The target is large ribosomal subunit protein eL33 from a Thermoprotei archaeon.

Target sequence: MEQKIKTLIGLRGYILSFRRGGGGDYPKQVLIKFPNINNYKEAARLLGRKVVWRNNKGNEIRGVIRRLHGKKGVVVAYFRKPLPGQALGTEVFIVG

Starting minibinder: DDEEDRIYAKLGAVMAPIADEAGSKKEMRRIFRERYADTRERVIRGEASDEERRVYARAARNLGFKDPRIPFDDPDWEDDEDEDEDDDDQ

In silico complex, binder last:
Amino acid sequence: MEQKIKTLIGLRGYILSFRRGGGGDYPKQVLIKFPNINNYKEAARLLGRKVVWRNNKGNEIRGVIRRLHGKKGVVVAYFRKPLPGQALGTEVFIVG
Amino acid sequence: DDEEDRIYAKLGAVMAPIADEAGSKKEMRRIFRERYADTRERVIRGEASDEERRVYARAARNLGFKDPRIPFDDPDWEDDEDEDEDDDDQ
């Protein structure tokens, strides 16, 4: 019996917000919701996955899912460069 | 950098099997504590590699463990003020 490990490559998520602390926003840290990931245990499979955000010119900013947030499947990704504010509500993709 | 990428790839390798086995975060915490008890002791005694310590500490912090004997040095990490995550409409 073949045991398939489902690949997450290409899974599409959406930036909900930049993460905020007491001292202000963290523009490299974003909350991402993946539509079919709805609880903590499902989201835990995403830890360590690489993501990409593409700007309107097709250039990529890469990041990594480093943290789980809350009980409803939201994750925090840390990007290598700050994302612009217009990234809110736009797509990110799992690439590895 | 490549070292950070390897740390987070190994974090995923720790967490995904636990997520597959558990039905809840509470159960994930129990499984992690049992499965990595020896690792935890080696990290506390300073006997784990730097990589193993970094992977362990990040898994533990995601699961809500905050043992002060576990070295954790991530300048970008701030604990969320809302650690009680029961905020759906309460």

All structures here, and every verdict on whether an edit strengthens, weakens or preserves binding, come from computation rather than measurement.

Round 1 applies D5S and K25M to the starting design, the initial reference, and ranks far lower. In the binder's first helix, D5 had formed salt bridges with target K50 and R80; in its second, K25 had rested against target Y40. Serine is too short and uncharged to replace those bridges, which may matter, but the variant cannot be placed reliably and the two edits cannot be separated.

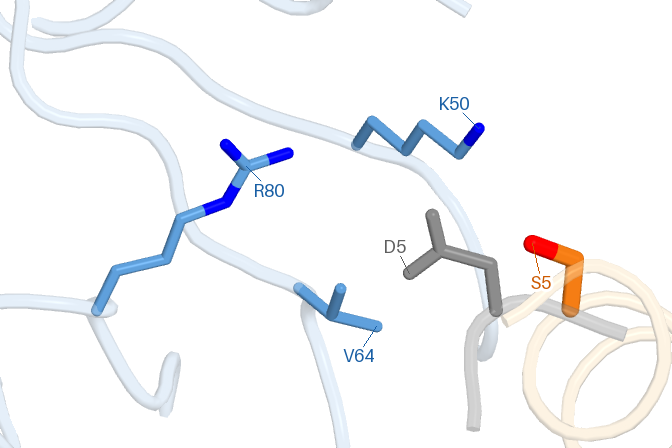
D5S near target K50, V64 and R80, with the old side chain in gray, the new one in orange and target residues in blue. Each close-up shows one of several predicted models, with close polar atoms joined by dashes; the text follows the consensus of the predictions, so the two can differ.

Round 2 tries L63V and E85R, and computed binding drops sharply. Binder L63, in the third helix, had grazed target Y40, and E85, in the acidic tail, had leaned on target G70. Neither replacement holds a contact. The backbone hydrogen bond to target Y40 from binder N62 disappears, while one from K25 appears. Valine is less comfortable in helices than leucine and may unsettle neighboring N62, though the arginine could also be responsible.

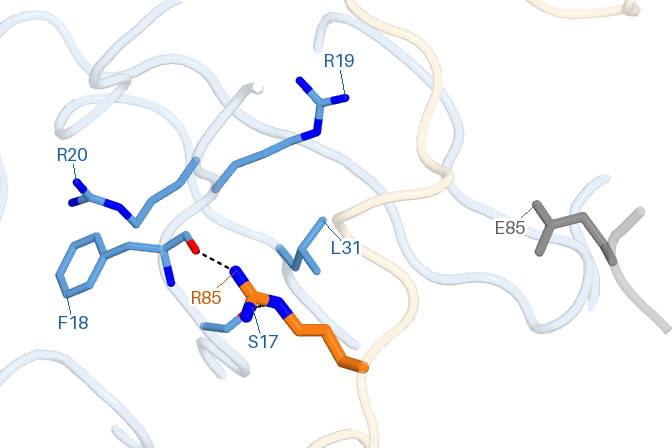
E85R near target S17, F18, R19, R20 and L31, with the old binder overlaid on the new pose.

With E4L and E85I, round 3 ranks about level with the reference. Binder position 4 only brushes target R66 with either side chain, and I85 gives up the contact with target G70. That contact seems dispensable, so its loss is unlikely to explain the previous round. Neither edit is kept.

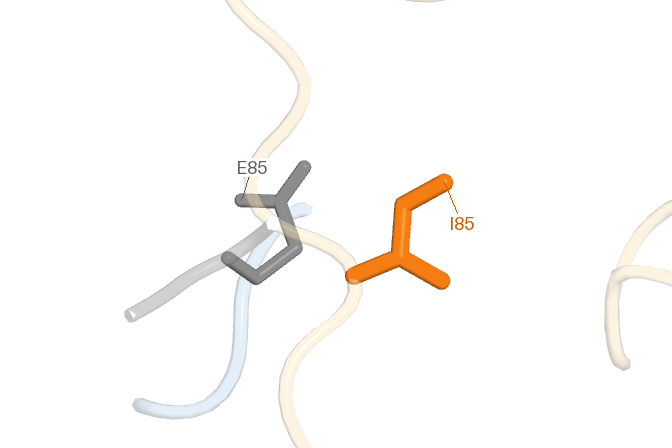
E85I, with the old binder overlaid on the new pose and no target residue near enough to draw.

Round 4 combines A9E, A19V, K25E and E85W, and computed binding goes up. In the first helix, V19 keeps alanine's contact and backbone hydrogen bond with target K41, and its extra methyl groups also reach target A44 and R45. Binder E25 still lies against target Y40 and adds a salt bridge to target K71, a sensible charge reversal on so basic a surface. Binder W85 settles against target L31 and H69, while E9 has no lasting partner.

The pose also shifts, with binder D1 pairing with target R80 and binder D5 letting go of target K50. No single edit can take the credit, and all four go into the new reference.

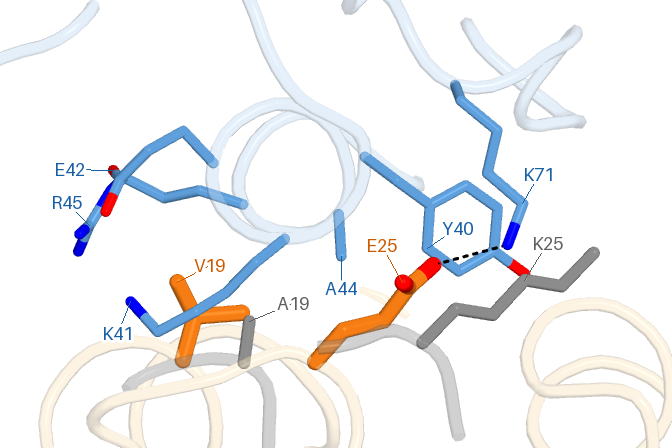
A19V and K25E beside target Y40, K41, E42, A44, R45 and K71.

A22K and D80E make up round 5, which ranks worse. Binder A22, in the loop after the first helix, had a backbone hydrogen bond to target K41, which K22 hardly reaches. Binder V19 loses its bond to K41 too, as E21 and G23 pick up their own. In the tail, E80 preserves the salt bridges to target R19 and R67 and adds a hydrogen bond to H69. The likelier cost is therefore the rearrangement around target K41, where a new lysine puts like charges close together.

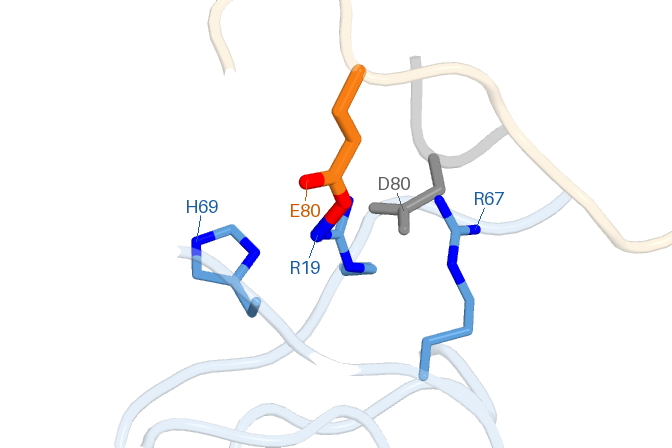
D80E with target R19, R67 and H69, the old binder overlaid on the new pose.

Round 6 introduces D79E and W85E, leaving computed binding essentially unchanged. Binder position 79 stays marginal, skimming target R19 and now R67. Restoring glutamate at 85 removes the contacts with target L31 and H69, and binder R29 ends up near the like-charged target K71. Unless D79E compensates, the tryptophan contributes less than its size suggests. The reference keeps D79 and W85.

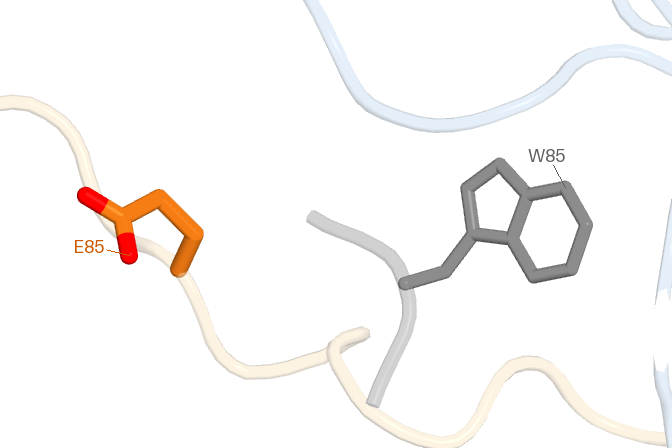
W85E, with the old binder superposed on the new pose and no target residue close enough to show.

In round 7, D20Y and E25Y send computed binding far down. Both remove an acid from a salt bridge, binder D20 with target R45 and binder E25 with target K71. The new Y20 finds no stable partner, although Y25 still meets target Y40. Nearby, binder V19 stops nestling against target K41, and binder M28 and N62 lose their hold on target Y40. A new tail contact, binder D87 with target K71, does not make up for this. The acids plausibly help seat the helices in a way these bulky, neutral rings cannot.

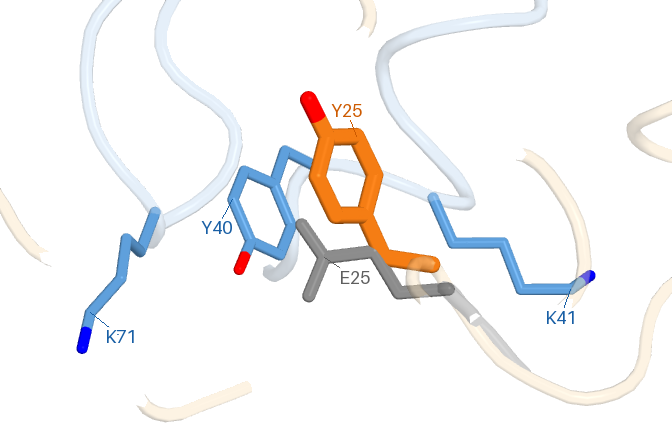
E25Y next to target Y40, K41 and K71.

Round 8, with D20L, M28H, L63K and D84I, also ranks much worse. No dependable binding mode emerges, so only the old contacts offer clues. Binder D20 had paired with target R45, and M28, in the second helix, had fitted against target Y40, K41 and A44, where a rigid, polar histidine may be a poor substitute. Binder L63 had only a glancing contact and D84 nothing persistent. The blame cannot be divided among the four.

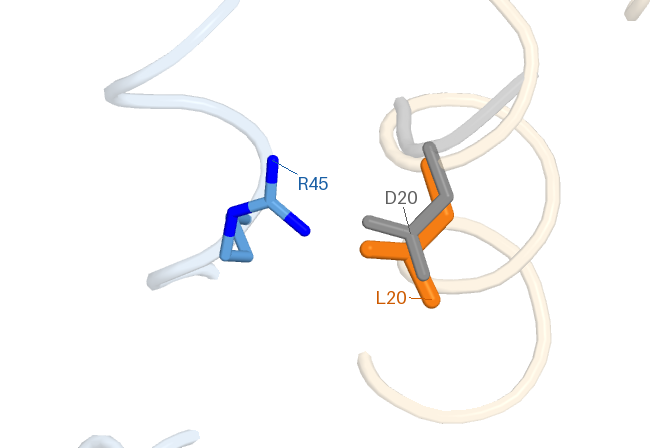
D20L near target R45, with the variant overlaid on the earlier design's pose.

For E4W and R29F in round 9, the ranking holds roughly steady. Binder E4, by now bridged to target R66, loses that link as tryptophan. In the second helix, F29 lies against target Y40, which arginine had only grazed, but binder M28 loses its own contact with that ring. Binder D86 gains a salt bridge to target R20 while D1 loses the one to R80. These look like even trades, and neither edit is adopted.

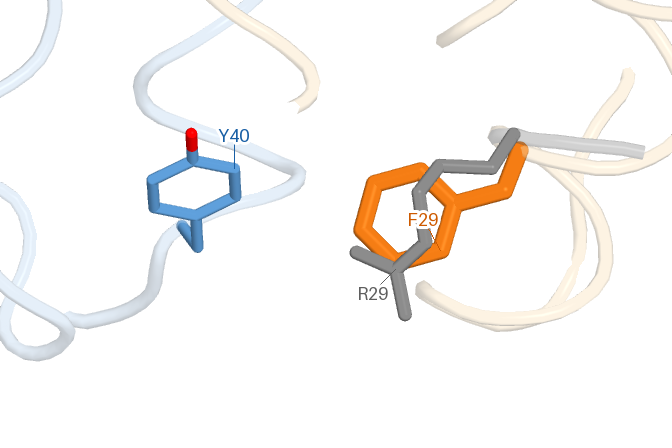
R29F beside target Y40.

Round 10 brings R29S and E78S, and the design ranks higher. Binder S29 has no regular contact, but removing a positive charge near the target's lysines may help. In the tail, S78 makes a backbone hydrogen bond with target R67, which E78 scarcely reached in the reference. Binder N62 now also rests on target L68, and W85 gains target Q29 and V30, although binder D1 loses its bridge to target R80. The smaller side chains may let the binder settle more closely. Both serines are carried into the new reference.

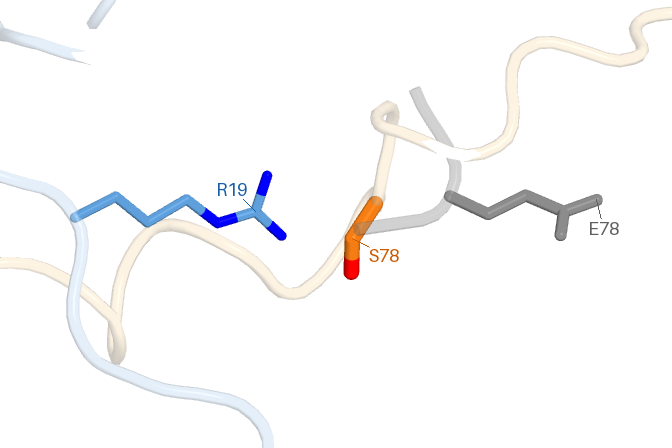
E78S near target R19.

D5S and D20P, in round 11, rank far below that reference. The first helix loses its salt bridges to target R80 and R45, neither new residue engages the target, and binder N62 slips off target L68. Proline can also distort a helix. Each position has already featured in a steep drop, which suggests these aspartates matter, though neither is changed alone.

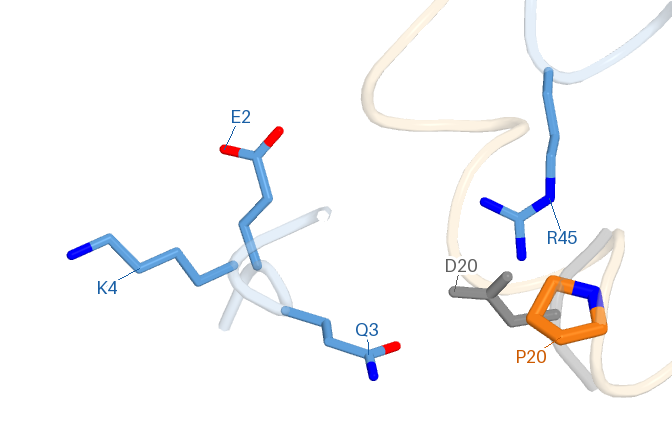
D20P with target E2, Q3, K4 and R45.

Round 12 tests E4M and D76E, and computed binding stays about where it was. Binder M4 abandons the salt bridge to target R66, but the longer E76 in the tail takes it over, keeping a backbone hydrogen bond with target Y78 while losing the one with R19. Binder D86 gains a backbone bond with target S17, and N62 loses its packing against target L68. Swapping one acid for another at R66 may explain the tie. The reference stands.

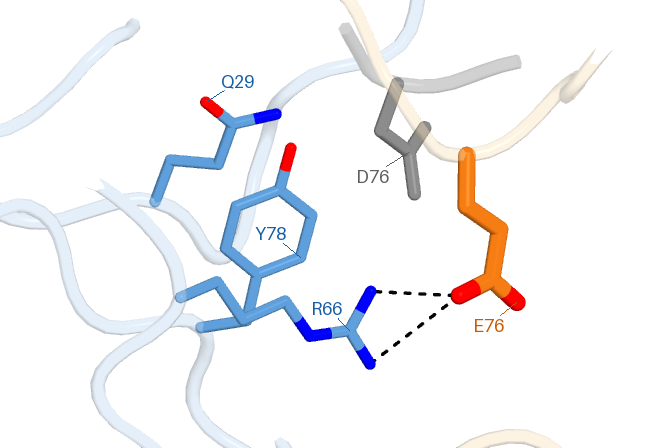
D76E among target Q29, R66 and Y78.

With D1Q, Y8F, E25Y and D84R, round 13 ranks far worse. Binder F8 covers target V64 and R66 as tyrosine did, and Q1 merely brushes target R80. Binder Y25 keeps target Y40 but loses K41. In the tail, R84 loses the backbone-to-backbone hydrogen bond that D84 now makes with target R20, and neighboring W85 comes away from target F18 and R19. Binder N62 trades target L68 for R67, and M15 picks up target L47. The main suspects are the repeated E25Y and an arginine placed beside the target's own arginines.

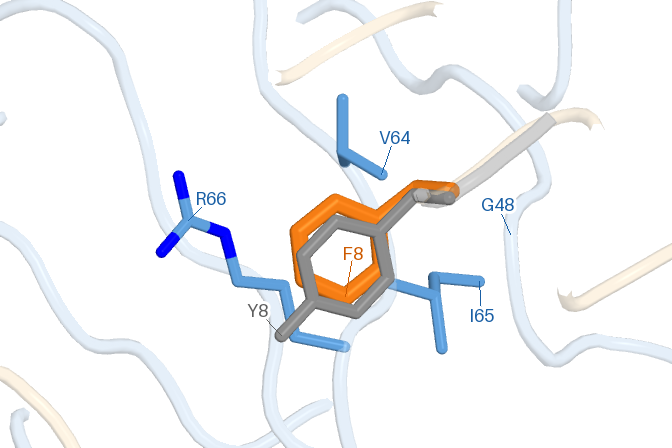
Y8F with target G48, V64, I65 and R66.

Computed binding goes down with E21L and W77R in round 14. Binder position 21 stays clear of the target either way. Binder W77 had lain against target R67, a natural pairing of an aromatic ring with a cation. The new R77 still touches it but brings a positive charge alongside, so repulsion is a reasonable explanation. Binder N62 also loses its packing on target L68, and new contacts from binder M15 to target L47 and binder E81 to target R19 do not offset the losses.

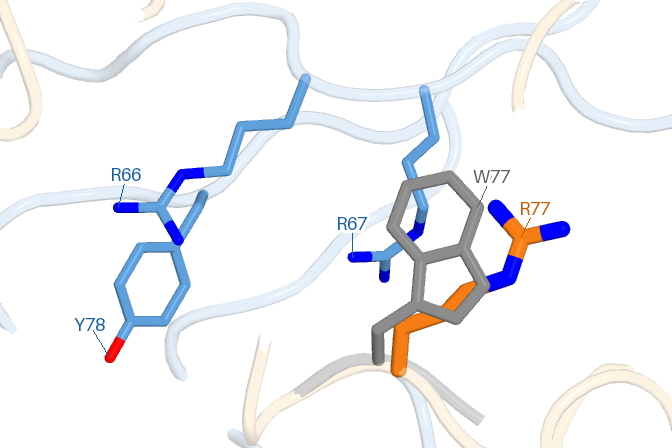
W77R beside target R66, R67 and Y78.

Round 15 pairs L11A with D74E and ranks much lower. The prediction settles on no clear arrangement. Binder L11, in the first helix, had made a hydrophobic contact with target L47, whereas D74 was at the fringe of target R66. Trimming leucine to alanine is the more drastic edit and the likelier cause, though it is not isolated.

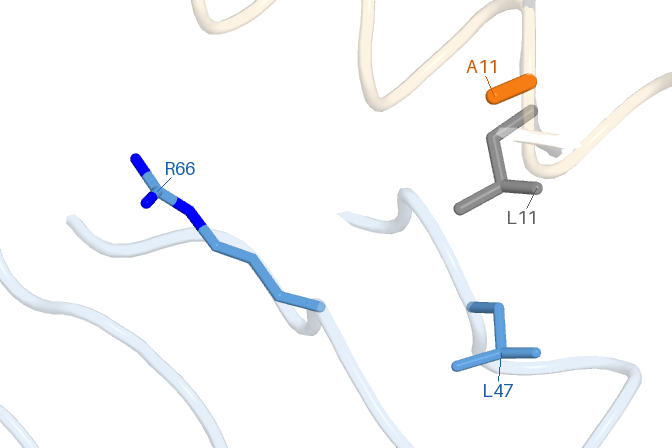
L11A near target L47 and R66.

In round 16, I44A and N62M bring a steep fall in computed binding. The complex can no longer be modelled with certainty. Binder N62, in the third helix, had hydrogen-bonded to the backbone of target R66 and L68, made a backbone bond with Y40, and sat against L47 and L68. Methionine lacks the amide group to satisfy the target's backbone in that way. Binder I44 had no consistent target contact, but shrinking it could weaken the binder's own fold.

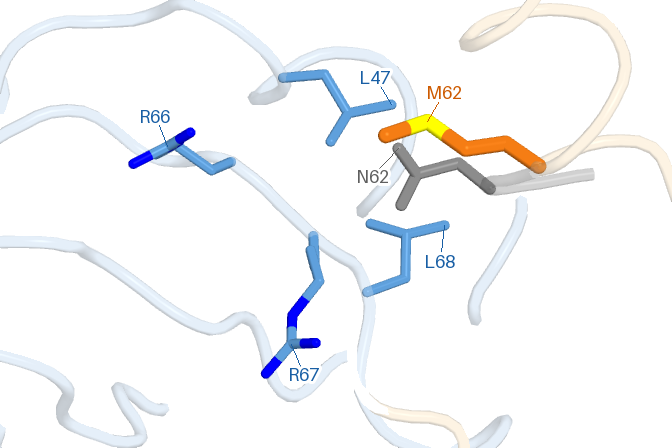
N62M among target L47, R66, R67 and L68.

The best design overall is the one from round 10, which carries A9E, A19V, K25E, R29S, E78S and E85W and ranks above the start with a confidently predicted interface.

Final sequence: DDEEDRIYEKLGAVMAPIVDEAGSEKEMSRIFRERYADTRERVIRGEASDEERRVYARAARNLGFKDPRIPFDDPDWSDDEDEDWDDDDQ

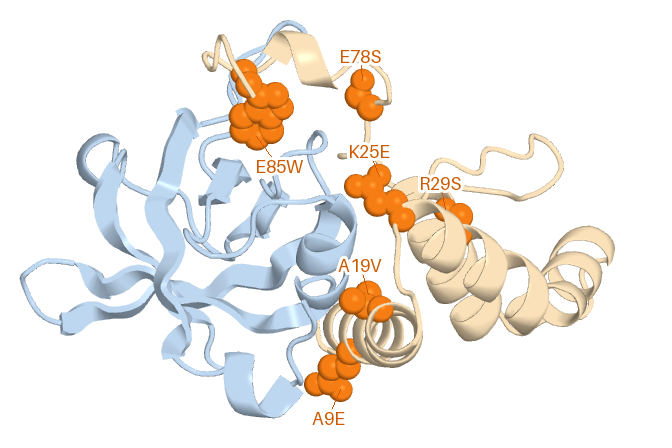
The final complex, with the target in pale blue, the binder in pale orange and side chains that differ from the start as orange spheres.

The predictions favor a binder that surrounds a compact packed patch with acids, with the caveat that every edit was judged in combination. In that patch, binder L11 supplies hydrophobic bulk for target L47, V19 fits target K41, A44 and R45, and a flexible M28 meets target Y40, K41 and A44. An aromatic at binder position 8 covers target V64 and R66, and the amide of binder N62 bonds to the backbone of target R66 and L68.

Around these, the favored acids are binder D5 for target R80, D20 for target R45 and E25 beside target Y40 and K41. Binder E9 also pairs with target K50 in the final model. The tail does well with W77 against target R67, a small S78, and D84 alongside target R20. Binder W85 nestles by target F18, L31 and H69, although an earlier design tolerates its removal, and binder position 4 accepts varied side chains.

The predictions argue against removing the acids at binder positions 5 and 20, putting tyrosine at 25, shrinking L11, or replacing N62 or its neighbor L63. They also disfavor new positive charges facing this basic target, as at binder positions 22, 77 and 84.